Interviewer: The target is the Antitoxin Xre/MbcA/ParS-like toxin-binding domain-containing protein from Pseudoalteromonas.

Its sequence: MHTDSDSISFTSTGFKTACNILSLWECSSEQAQRILKLSKTSYHKFNAAPETVKLNNEQLERISCLLNIHHALRCMFSNPENVRKFMKMKNHNDFFAGRSPLEVIEHGEFLELNEVAKRIDALQNNL

The starting minibinder: SNKTPKEQKKDFIAIANKLAKEYKDSKEIVAEVKELKKAIRSAPDNPLFMAILKIMLQIFILKAQ

Here is the predicted structure of the unmutated complex.
Amino acid sequence: MHTDSDSISFTSTGFKTACNILSLWECSSEQAQRILKLSKTSYHKFNAAPETVKLNNEQLERISCLLNIHHALRCMFSNPENVRKFMKMKNHNDFFAGRSPLEVIEHGEFLELNEVAKRIDALQNNL
Amino acid sequence: SNKTPKEQKKDFIAIANKLAKEYKDSKEIVAEVKELKKAIRSAPDNPLFMAILKIMLQIFILKAQ
Repeated sequence: MHTDSDSISFTSTGFKTACNILSLWECSSEQAQRILKLSKTSYHKFNAAPETVKLNNEQLERISCLLNIHHALRCMFSNPENVRKFMKMKNHNDFFAGRSPLEVIEHGEFLELNEVAKRIDALQNNL
Repeated sequence: SNKTPKEQKKDFIAIANKLAKEYKDSKEIVAEVKELKKAIRSAPDNPLFMAILKIMLQIFILKAQ
């Protein structure tokens, strides 16, 4: 039997990092729940007791998308305020269609989250 | 990359150890590296977990600078 503290360390760290990123973007509790695909009960339980975090593969993929978005933006902007501003800024290309990146992802569809992550990563690679 | 998860974890640990040496005078960074190493060791050996670890490490490097 492997130790629960070692396994818990990975999932706890991943969840906490994702929540810090969502907080930086000024997501509401309800938006964070939708983006992470967590019930209200699980979201609040995991925040109160990170050692209890259990995530399925889709939820881990959602966290991977959030981390990739944040990393790309941090490579583009050193100031966290500019990272936040970018997530809230309207974008008029064909995909965003006048929506901000946050507006695209806030309803919690995985395909939209994944596409935003891909597009922001592509912007960073052109620098 | 063609590296196995175990090989990737070795690389991640080596990078974390270099960060702890580079920032040895920062108790905060050293403590955070300890927690990051625990996360690396506890992750299951599969590609999704390796991708998450890689990005968490990259975010940490940017934060330490």

Designer: All structures and outcomes here are computed, so each verdict comes from a model's prediction rather than a laboratory measurement.

Interviewer: What does I55→R do in the binder's third helix?

Designer: I55 rests against the target's L67. With arginine, the variant ranks far higher and becomes the current lead. R55 keeps that contact, reaches target H71 and hydrogen-bonds to target N68. Nearby, binder I52 now meets target L67, binder M56 meets target T17, and binder Q58 hydrogen-bonds to target H71. Arginine's long stem probably preserves the nonpolar packing while its charged tip suits the polar surroundings.

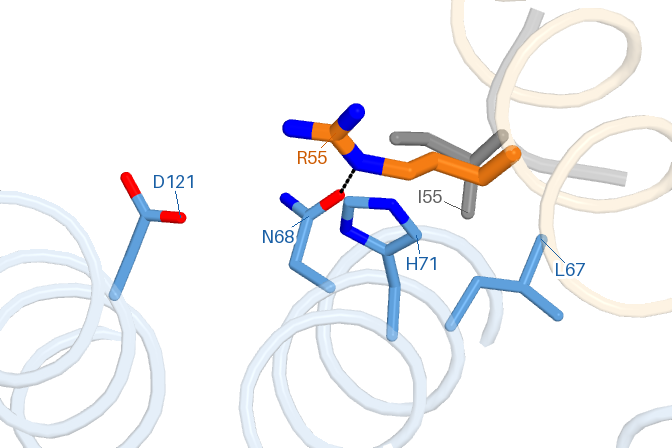
I55→R, with the old side chain gray, the new one orange, and target L67, N68, H71 and D121 blue. Here and below, any dashes link polar atoms that lie close in one sampled model; a bond that most other predictions lack is treated as absent in the text.

Interviewer: How about I15→T together with N46→K?

Designer: Neither I15, in the binder's first helix, nor N46, in a loop, has a steady contact with the target. The pair ranks higher and joins R55 in the current lead. The new residues make no steady contact either, so the interface doesn't explain the gain, and neither can be credited alone.

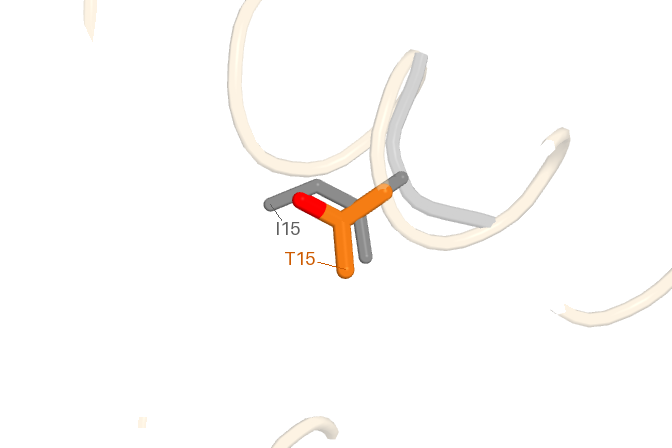
I15→T, with no target residue near enough to be drawn.

Interviewer: What happens with R55→Y?

Designer: R55 lies against target L67 and H71 and hydrogen-bonds to N68. By the model, the tyrosine variant is far less likely to bind. Y55 touches the same residues and even keeps the hydrogen bond, which suggests that arginine's charge or flexibility matters beyond those contacts.

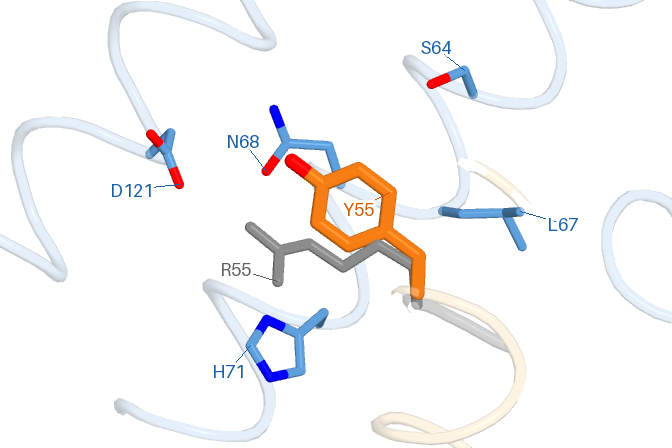
R55→Y beside target S64, L67, N68, H71 and D121.

Interviewer: And K38→D with F49→I?

Designer: K38, in the binder's second helix, only grazes target D6 and S9, while F49, in the third, sits against target F10 and L60. The ranking hardly moves, so the current lead stays. D38 forms a backbone hydrogen bond with target S9, and binder E35 gains a salt bridge to target K16. I49 keeps phenylalanine's partners, so the ring seems dispensable.

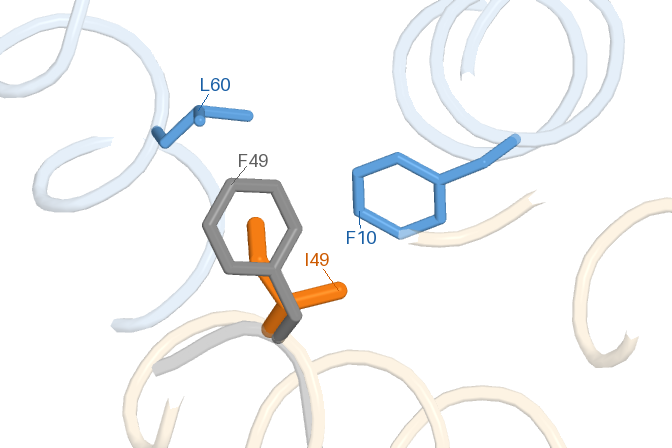
F49→I next to target F10 and L60.

Interviewer: What about K38→N by itself?

Designer: This replaces the lysine that skims target D6 and S9, and the variant ranks about level. N38 makes equally faint contact. The bridge from binder E35 to target K16 appears again, with no evident benefit.

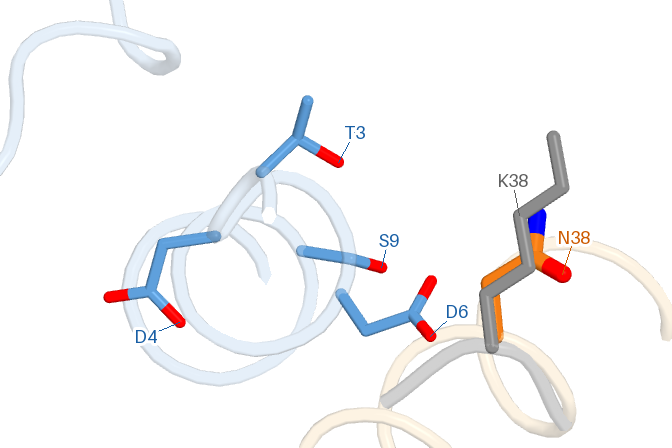
K38→N near target T3, D4, D6 and S9.

Interviewer: How do L48→K and Q58→S fare together?

Designer: Both are in the binder's third helix, where L48 leans on target L60 and E61, and Q58 touches and hydrogen-bonds to target H71. The variant ranks lower. K48 trades its packing for a hydrogen bond to target N57, S58 scarcely reaches H71, and binder I52 loses target L60. Thinner packing is the likely cost, though either substitution could be responsible.

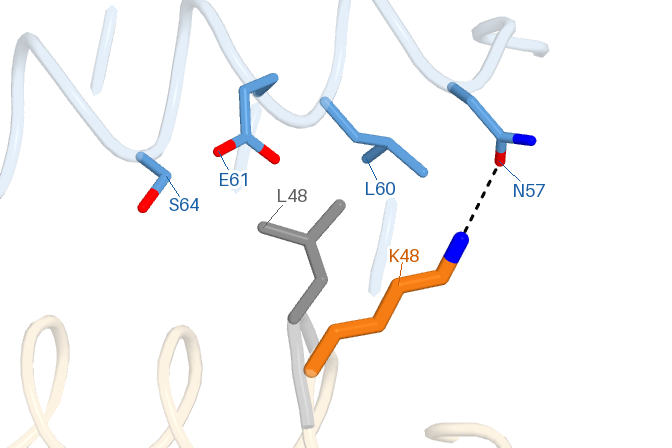
L48→K with target N57, L60, E61 and S64.

Interviewer: What comes of K38→S plus A43→R?

Designer: Binder K38 is at the fringe, by target D6 and S9, and A43, in a loop, nestles against target F10. This pair ranks far lower. S38 hydrogen-bonds to target S9, but R43 only brushes D6, S7 and F10. Binder S42 loses its hydrogen bond to the F10 backbone, and binder M56 loses its contact with F10. Arginine may be too bulky here, although its effect isn't isolated.

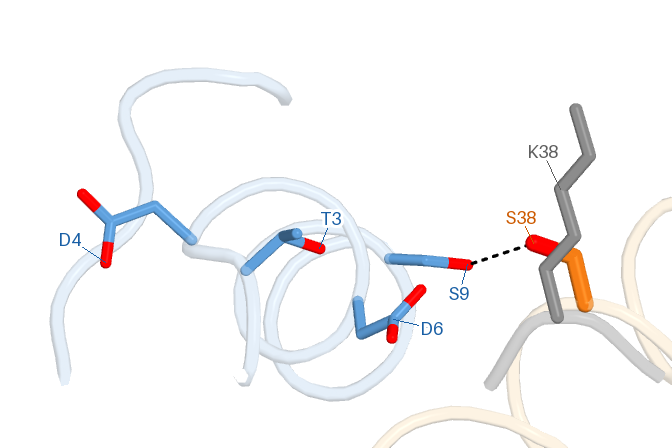
K38→S beside target T3, D4, D6 and S9.

Interviewer: Suppose R55→S is combined with Q58→I.

Designer: In the current lead, both residues touch target H71, with hydrogen bonds from R55 to target N68 and from Q58 to H71. The model makes binding far less likely. S55 retains target L67 and the N68 bond but no longer reaches H71, and I58 touches H71 without bonding. Binder M56 also loses L67. The missing reach and charge at 55 and polar tip at 58 may both contribute.

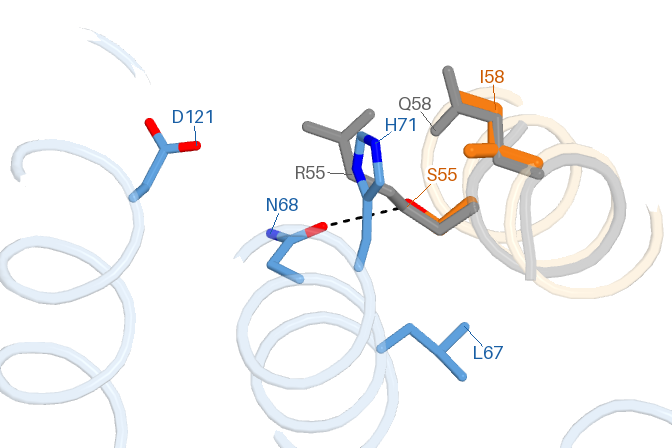
R55→S and Q58→I among target L67, N68, H71 and D121.

Interviewer: And M56→W with L62→E?

Designer: On the binder's third helix, M56 fits among target F10, T13, T17 and L67, and L62 lies against target R74, with a backbone hydrogen bond to it. The variant ranks far lower. The model can't place it reliably on the target, so there are no new contacts to interpret. Tryptophan could overcrowd the site, or glutamate could spoil leucine's packing, but both are guesses.

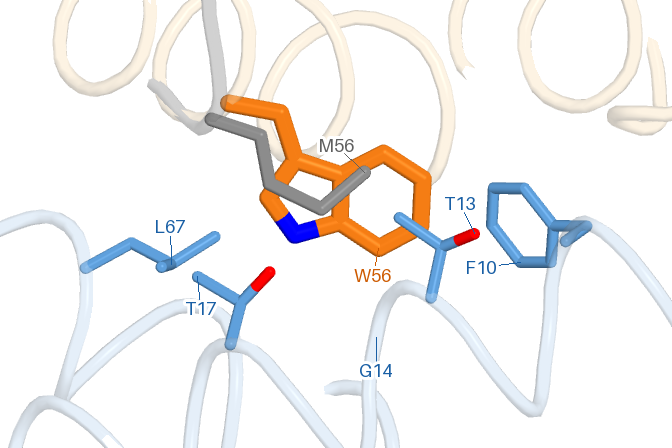
M56→W amid target F10, T13, G14, T17 and L67.

Interviewer: How does R55→K compare?

Designer: It replaces the arginine that engages target L67, N68 and H71, and it ranks about the same, so R55 stays. K55 touches those residues too, but hydrogen-bonds to H71 instead of N68, while binder Q58 loses its own bond to H71. A long, flexible, positive side chain seems to count more than the exact bonding pattern.

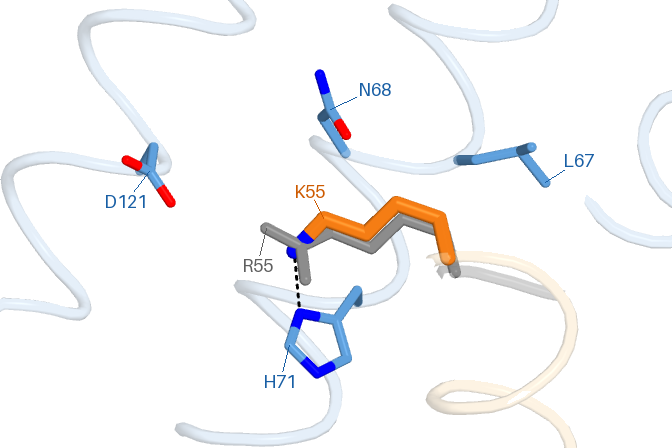
R55→K near target L67, N68, H71 and D121.

Interviewer: What about K38→L alongside A43→E?

Designer: Binder K38 has its glancing contact with target D6 and S9, and A43 rests on target F10. The result ranks far below the current lead. L38 just grazes S9, and E43 has no steady partner, though binder E35 bridges to target K16. A charged side chain plausibly suits the F10 ring poorly, but this pair alone can't establish that.

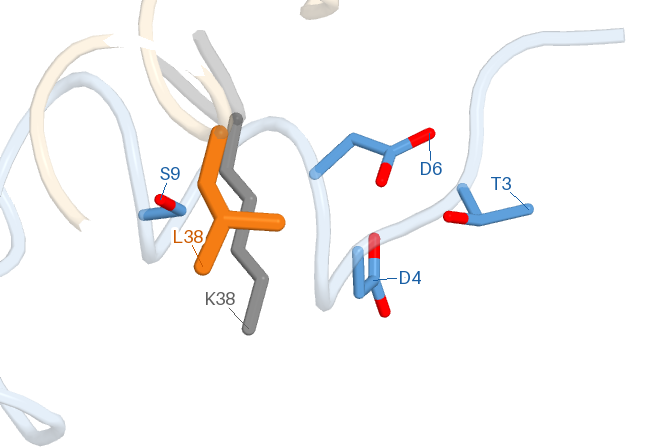
K38→L with target T3, D4, D6 and S9.

Interviewer: Where do F49→Y and I59→L land?

Designer: F49 touches target F10 and L60, and I59, further along the binder's third helix, touches target L67, H70 and H71. Predicted binding is about as likely as before. Both replacements keep the same partners, as one might expect from side chains of similar size and character.

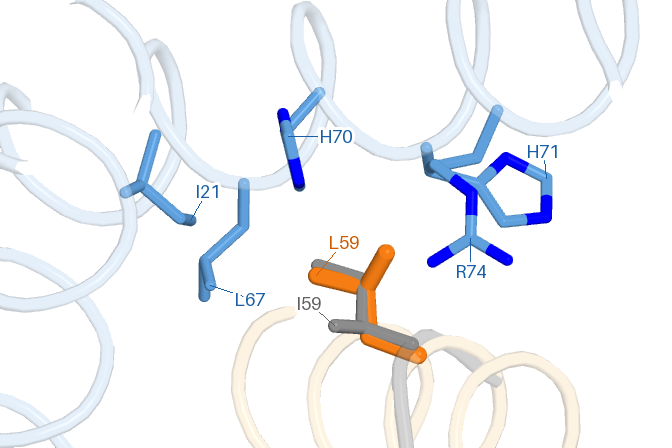
I59→L among target I21, L67, H70, H71 and R74.

Interviewer: What do A39→Y and M56→Q do?

Designer: A39, in the binder's second helix, sits on target T13, which M56 also touches along with F10, T17 and L67. Together they rank far lower. Y39 contacts F10 and T13. Q56 keeps L67 and hydrogen-bonds to T17 but gives up F10 and T13, and binder R55 adds a hydrogen bond to target H71. The extra bonds apparently can't offset a polar group in a greasy site, a bulky ring at 39, or both.

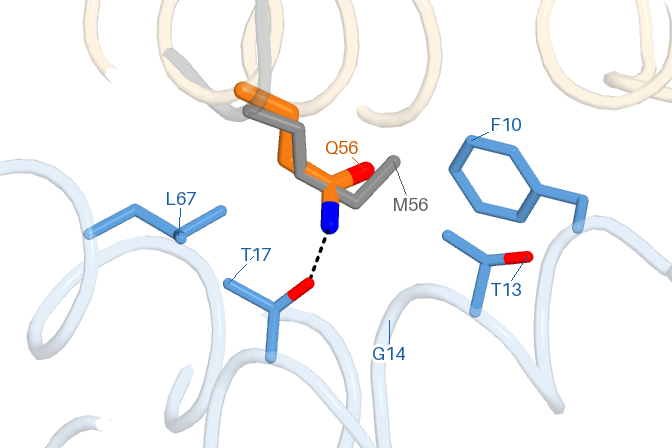
M56→Q beside target F10, T13, G14, T17 and L67.

Interviewer: And Q58→K alone?

Designer: Q58 lies against target H71 and hydrogen-bonds to it. Lysine leaves the design far less likely to bind, by the model. K58 still touches H71 but without the bond, and binder R55 gains packing against target N68. The lost bond can't be the whole story, since R55→K loses it harmlessly. Another positive charge so close to R55 may be unfavorable.

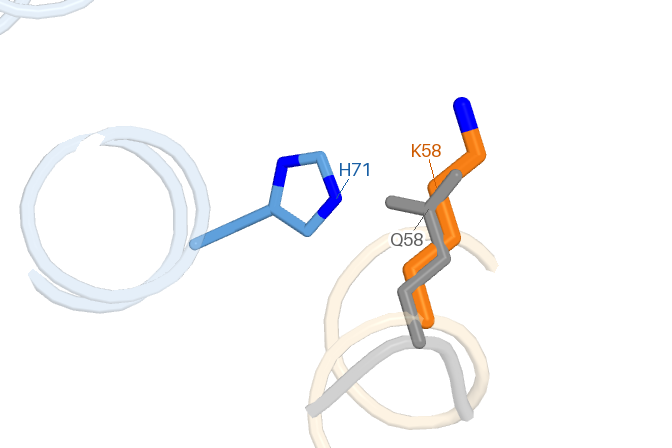
Q58→K next to target H71.

Interviewer: How does F49→D with M56→I turn out?

Designer: F49 covers target F10 and L60, and M56 spans target F10, T13, T17 and L67. The ranking is essentially unchanged. D49 keeps only F10, I56 keeps T13 and L67, and binder P44 now meets F10, perhaps compensating. Position 49 looks permissive, and a medium-sized hydrophobic residue seems sufficient at 56, at least in this pairing.

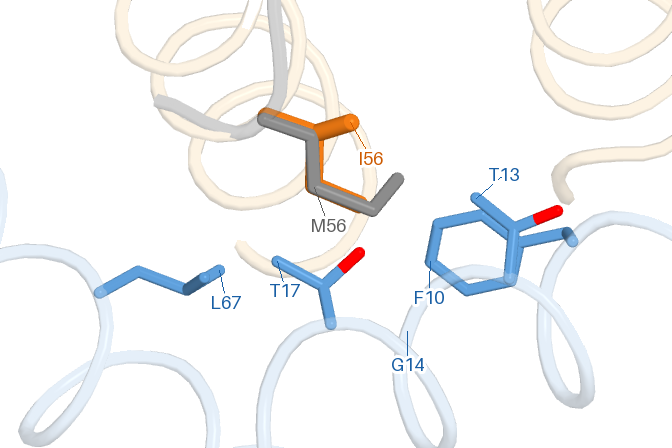
M56→I with target F10, T13, G14, T17 and L67.

Interviewer: What does K38→L do on its own?

Designer: The lysine makes only faint contact with target D6 and S9, and leucine ranks on a par with it. L38 skims S9, and the bridge from binder E35 to target K16 returns. This points to A43→E as the source of the large drop when the two are combined.

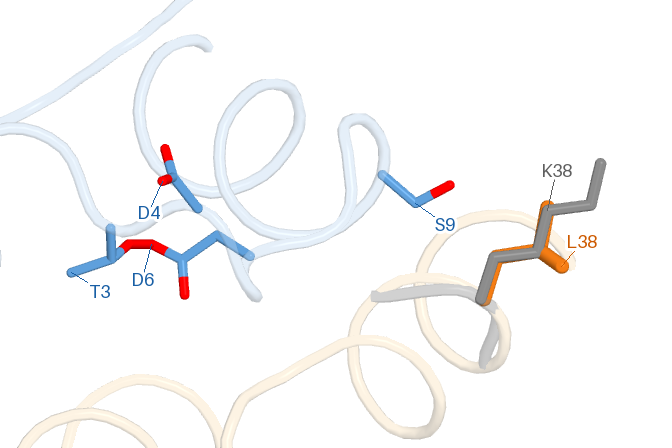
K38→L near target T3, D4, D6 and S9.

Interviewer: And R55→H?

Designer: Arginine contacts target L67 and H71 and bonds to N68. Histidine ranks lower. H55 touches all of them but forms no hydrogen bond, and binder S42 loses its packing against target D6. Histidine is shorter and mostly neutral, which fits the apparent preference for length and positive charge.

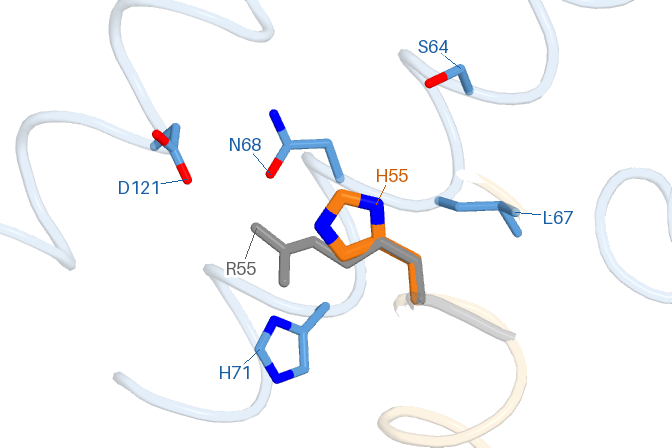
R55→H among target S64, L67, N68, H71 and D121.

Interviewer: What is the effect of L48→F?

Designer: L48 rests against target L60 and E61. The model finds the variant about equally likely to bind. F48 holds the same contacts, although binder I52 loses target L60. There seems to be room for a larger hydrophobic residue, but no reward for it.

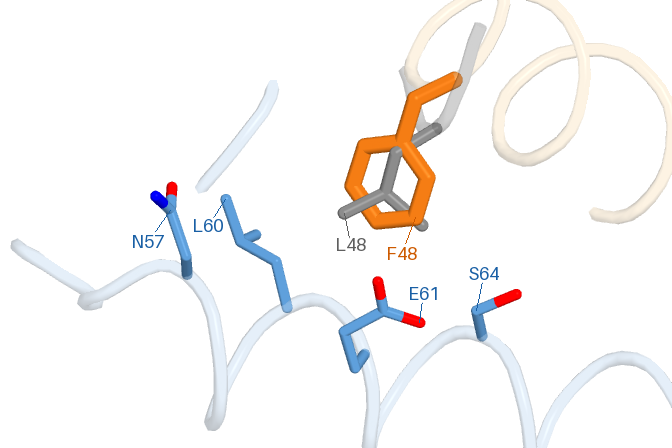
L48→F beside target N57, L60, E61 and S64.

Interviewer: How about R55→I with Q58→N?

Designer: These replace the binder residues that hydrogen-bond to target N68 and H71, respectively. The variant ranks lower than the current lead. I55 touches target L67 and N68, and N58 touches H71, but both bonds are gone. Returning to the starting isoleucine probably contributes, while asparagine's share is unclear.

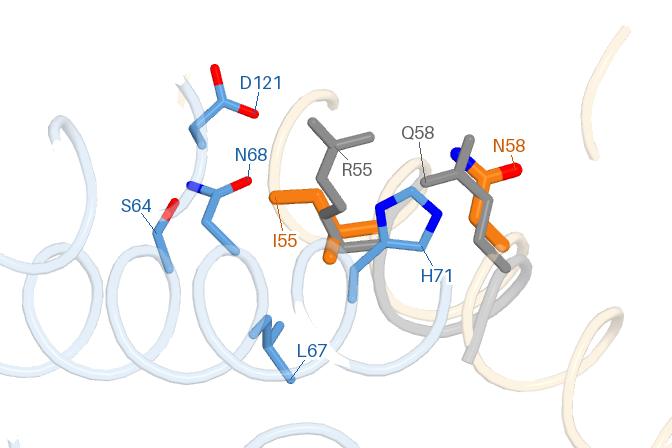
R55→I and Q58→N with target S64, L67, N68, H71 and D121.

Interviewer: Which design ranks highest overall?

Designer: The one carrying I55→R, I15→T and N46→K. It ranks far higher than the start, and its interface is predicted with confidence.

Its sequence: SNKTPKEQKKDFIATANKLAKEYKDSKEIVAEVKELKKAIRSAPDKPLFMAILKRMLQIFILKAQ

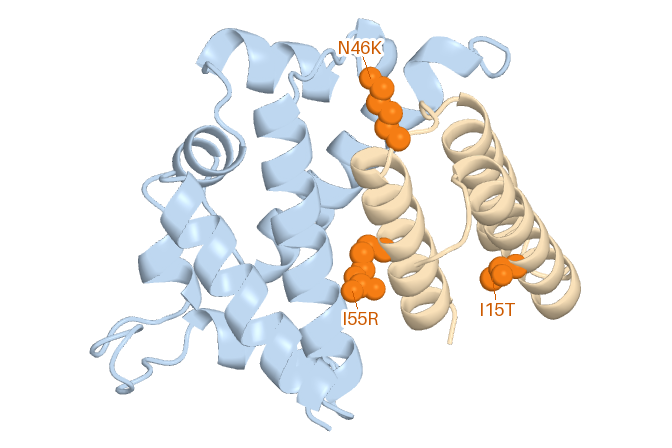
The whole final complex, with the target pale blue, the binder pale orange and the side chains changed by I15→T, N46→K and I55→R as orange spheres.

Interviewer: So what does this target want from a binder?

Designer: The predictions favor a hydrophobic face over target F10, T13, L60 and L67, supplied by binder A39, A43, L48, F49, I52, L53, M56 and I59. Beside it, they favor a long, positive residue at binder position 55, arginine or lysine, reaching target N68 and H71, with glutamine at 58. Mostly from paired substitutions, they also suggest keeping binder 43 small and uncharged, 48 hydrophobic, and 56 hydrophobic but moderate in size. Binder positions 38 and 49 tolerate varied chemistry, and 59 accepts leucine.

They disfavor tyrosine, histidine or isoleucine at 55, lysine at 58 and glutamate at 43. Arginine at 43, lysine at 48, tryptophan or glutamine at 56, tyrosine at 39 and glutamate at 62 are suspect, though none is tested alone. An added hydrogen bond or salt bridge doesn't by itself raise the ranking, so the safer course is to preserve the packing while adding polar contacts.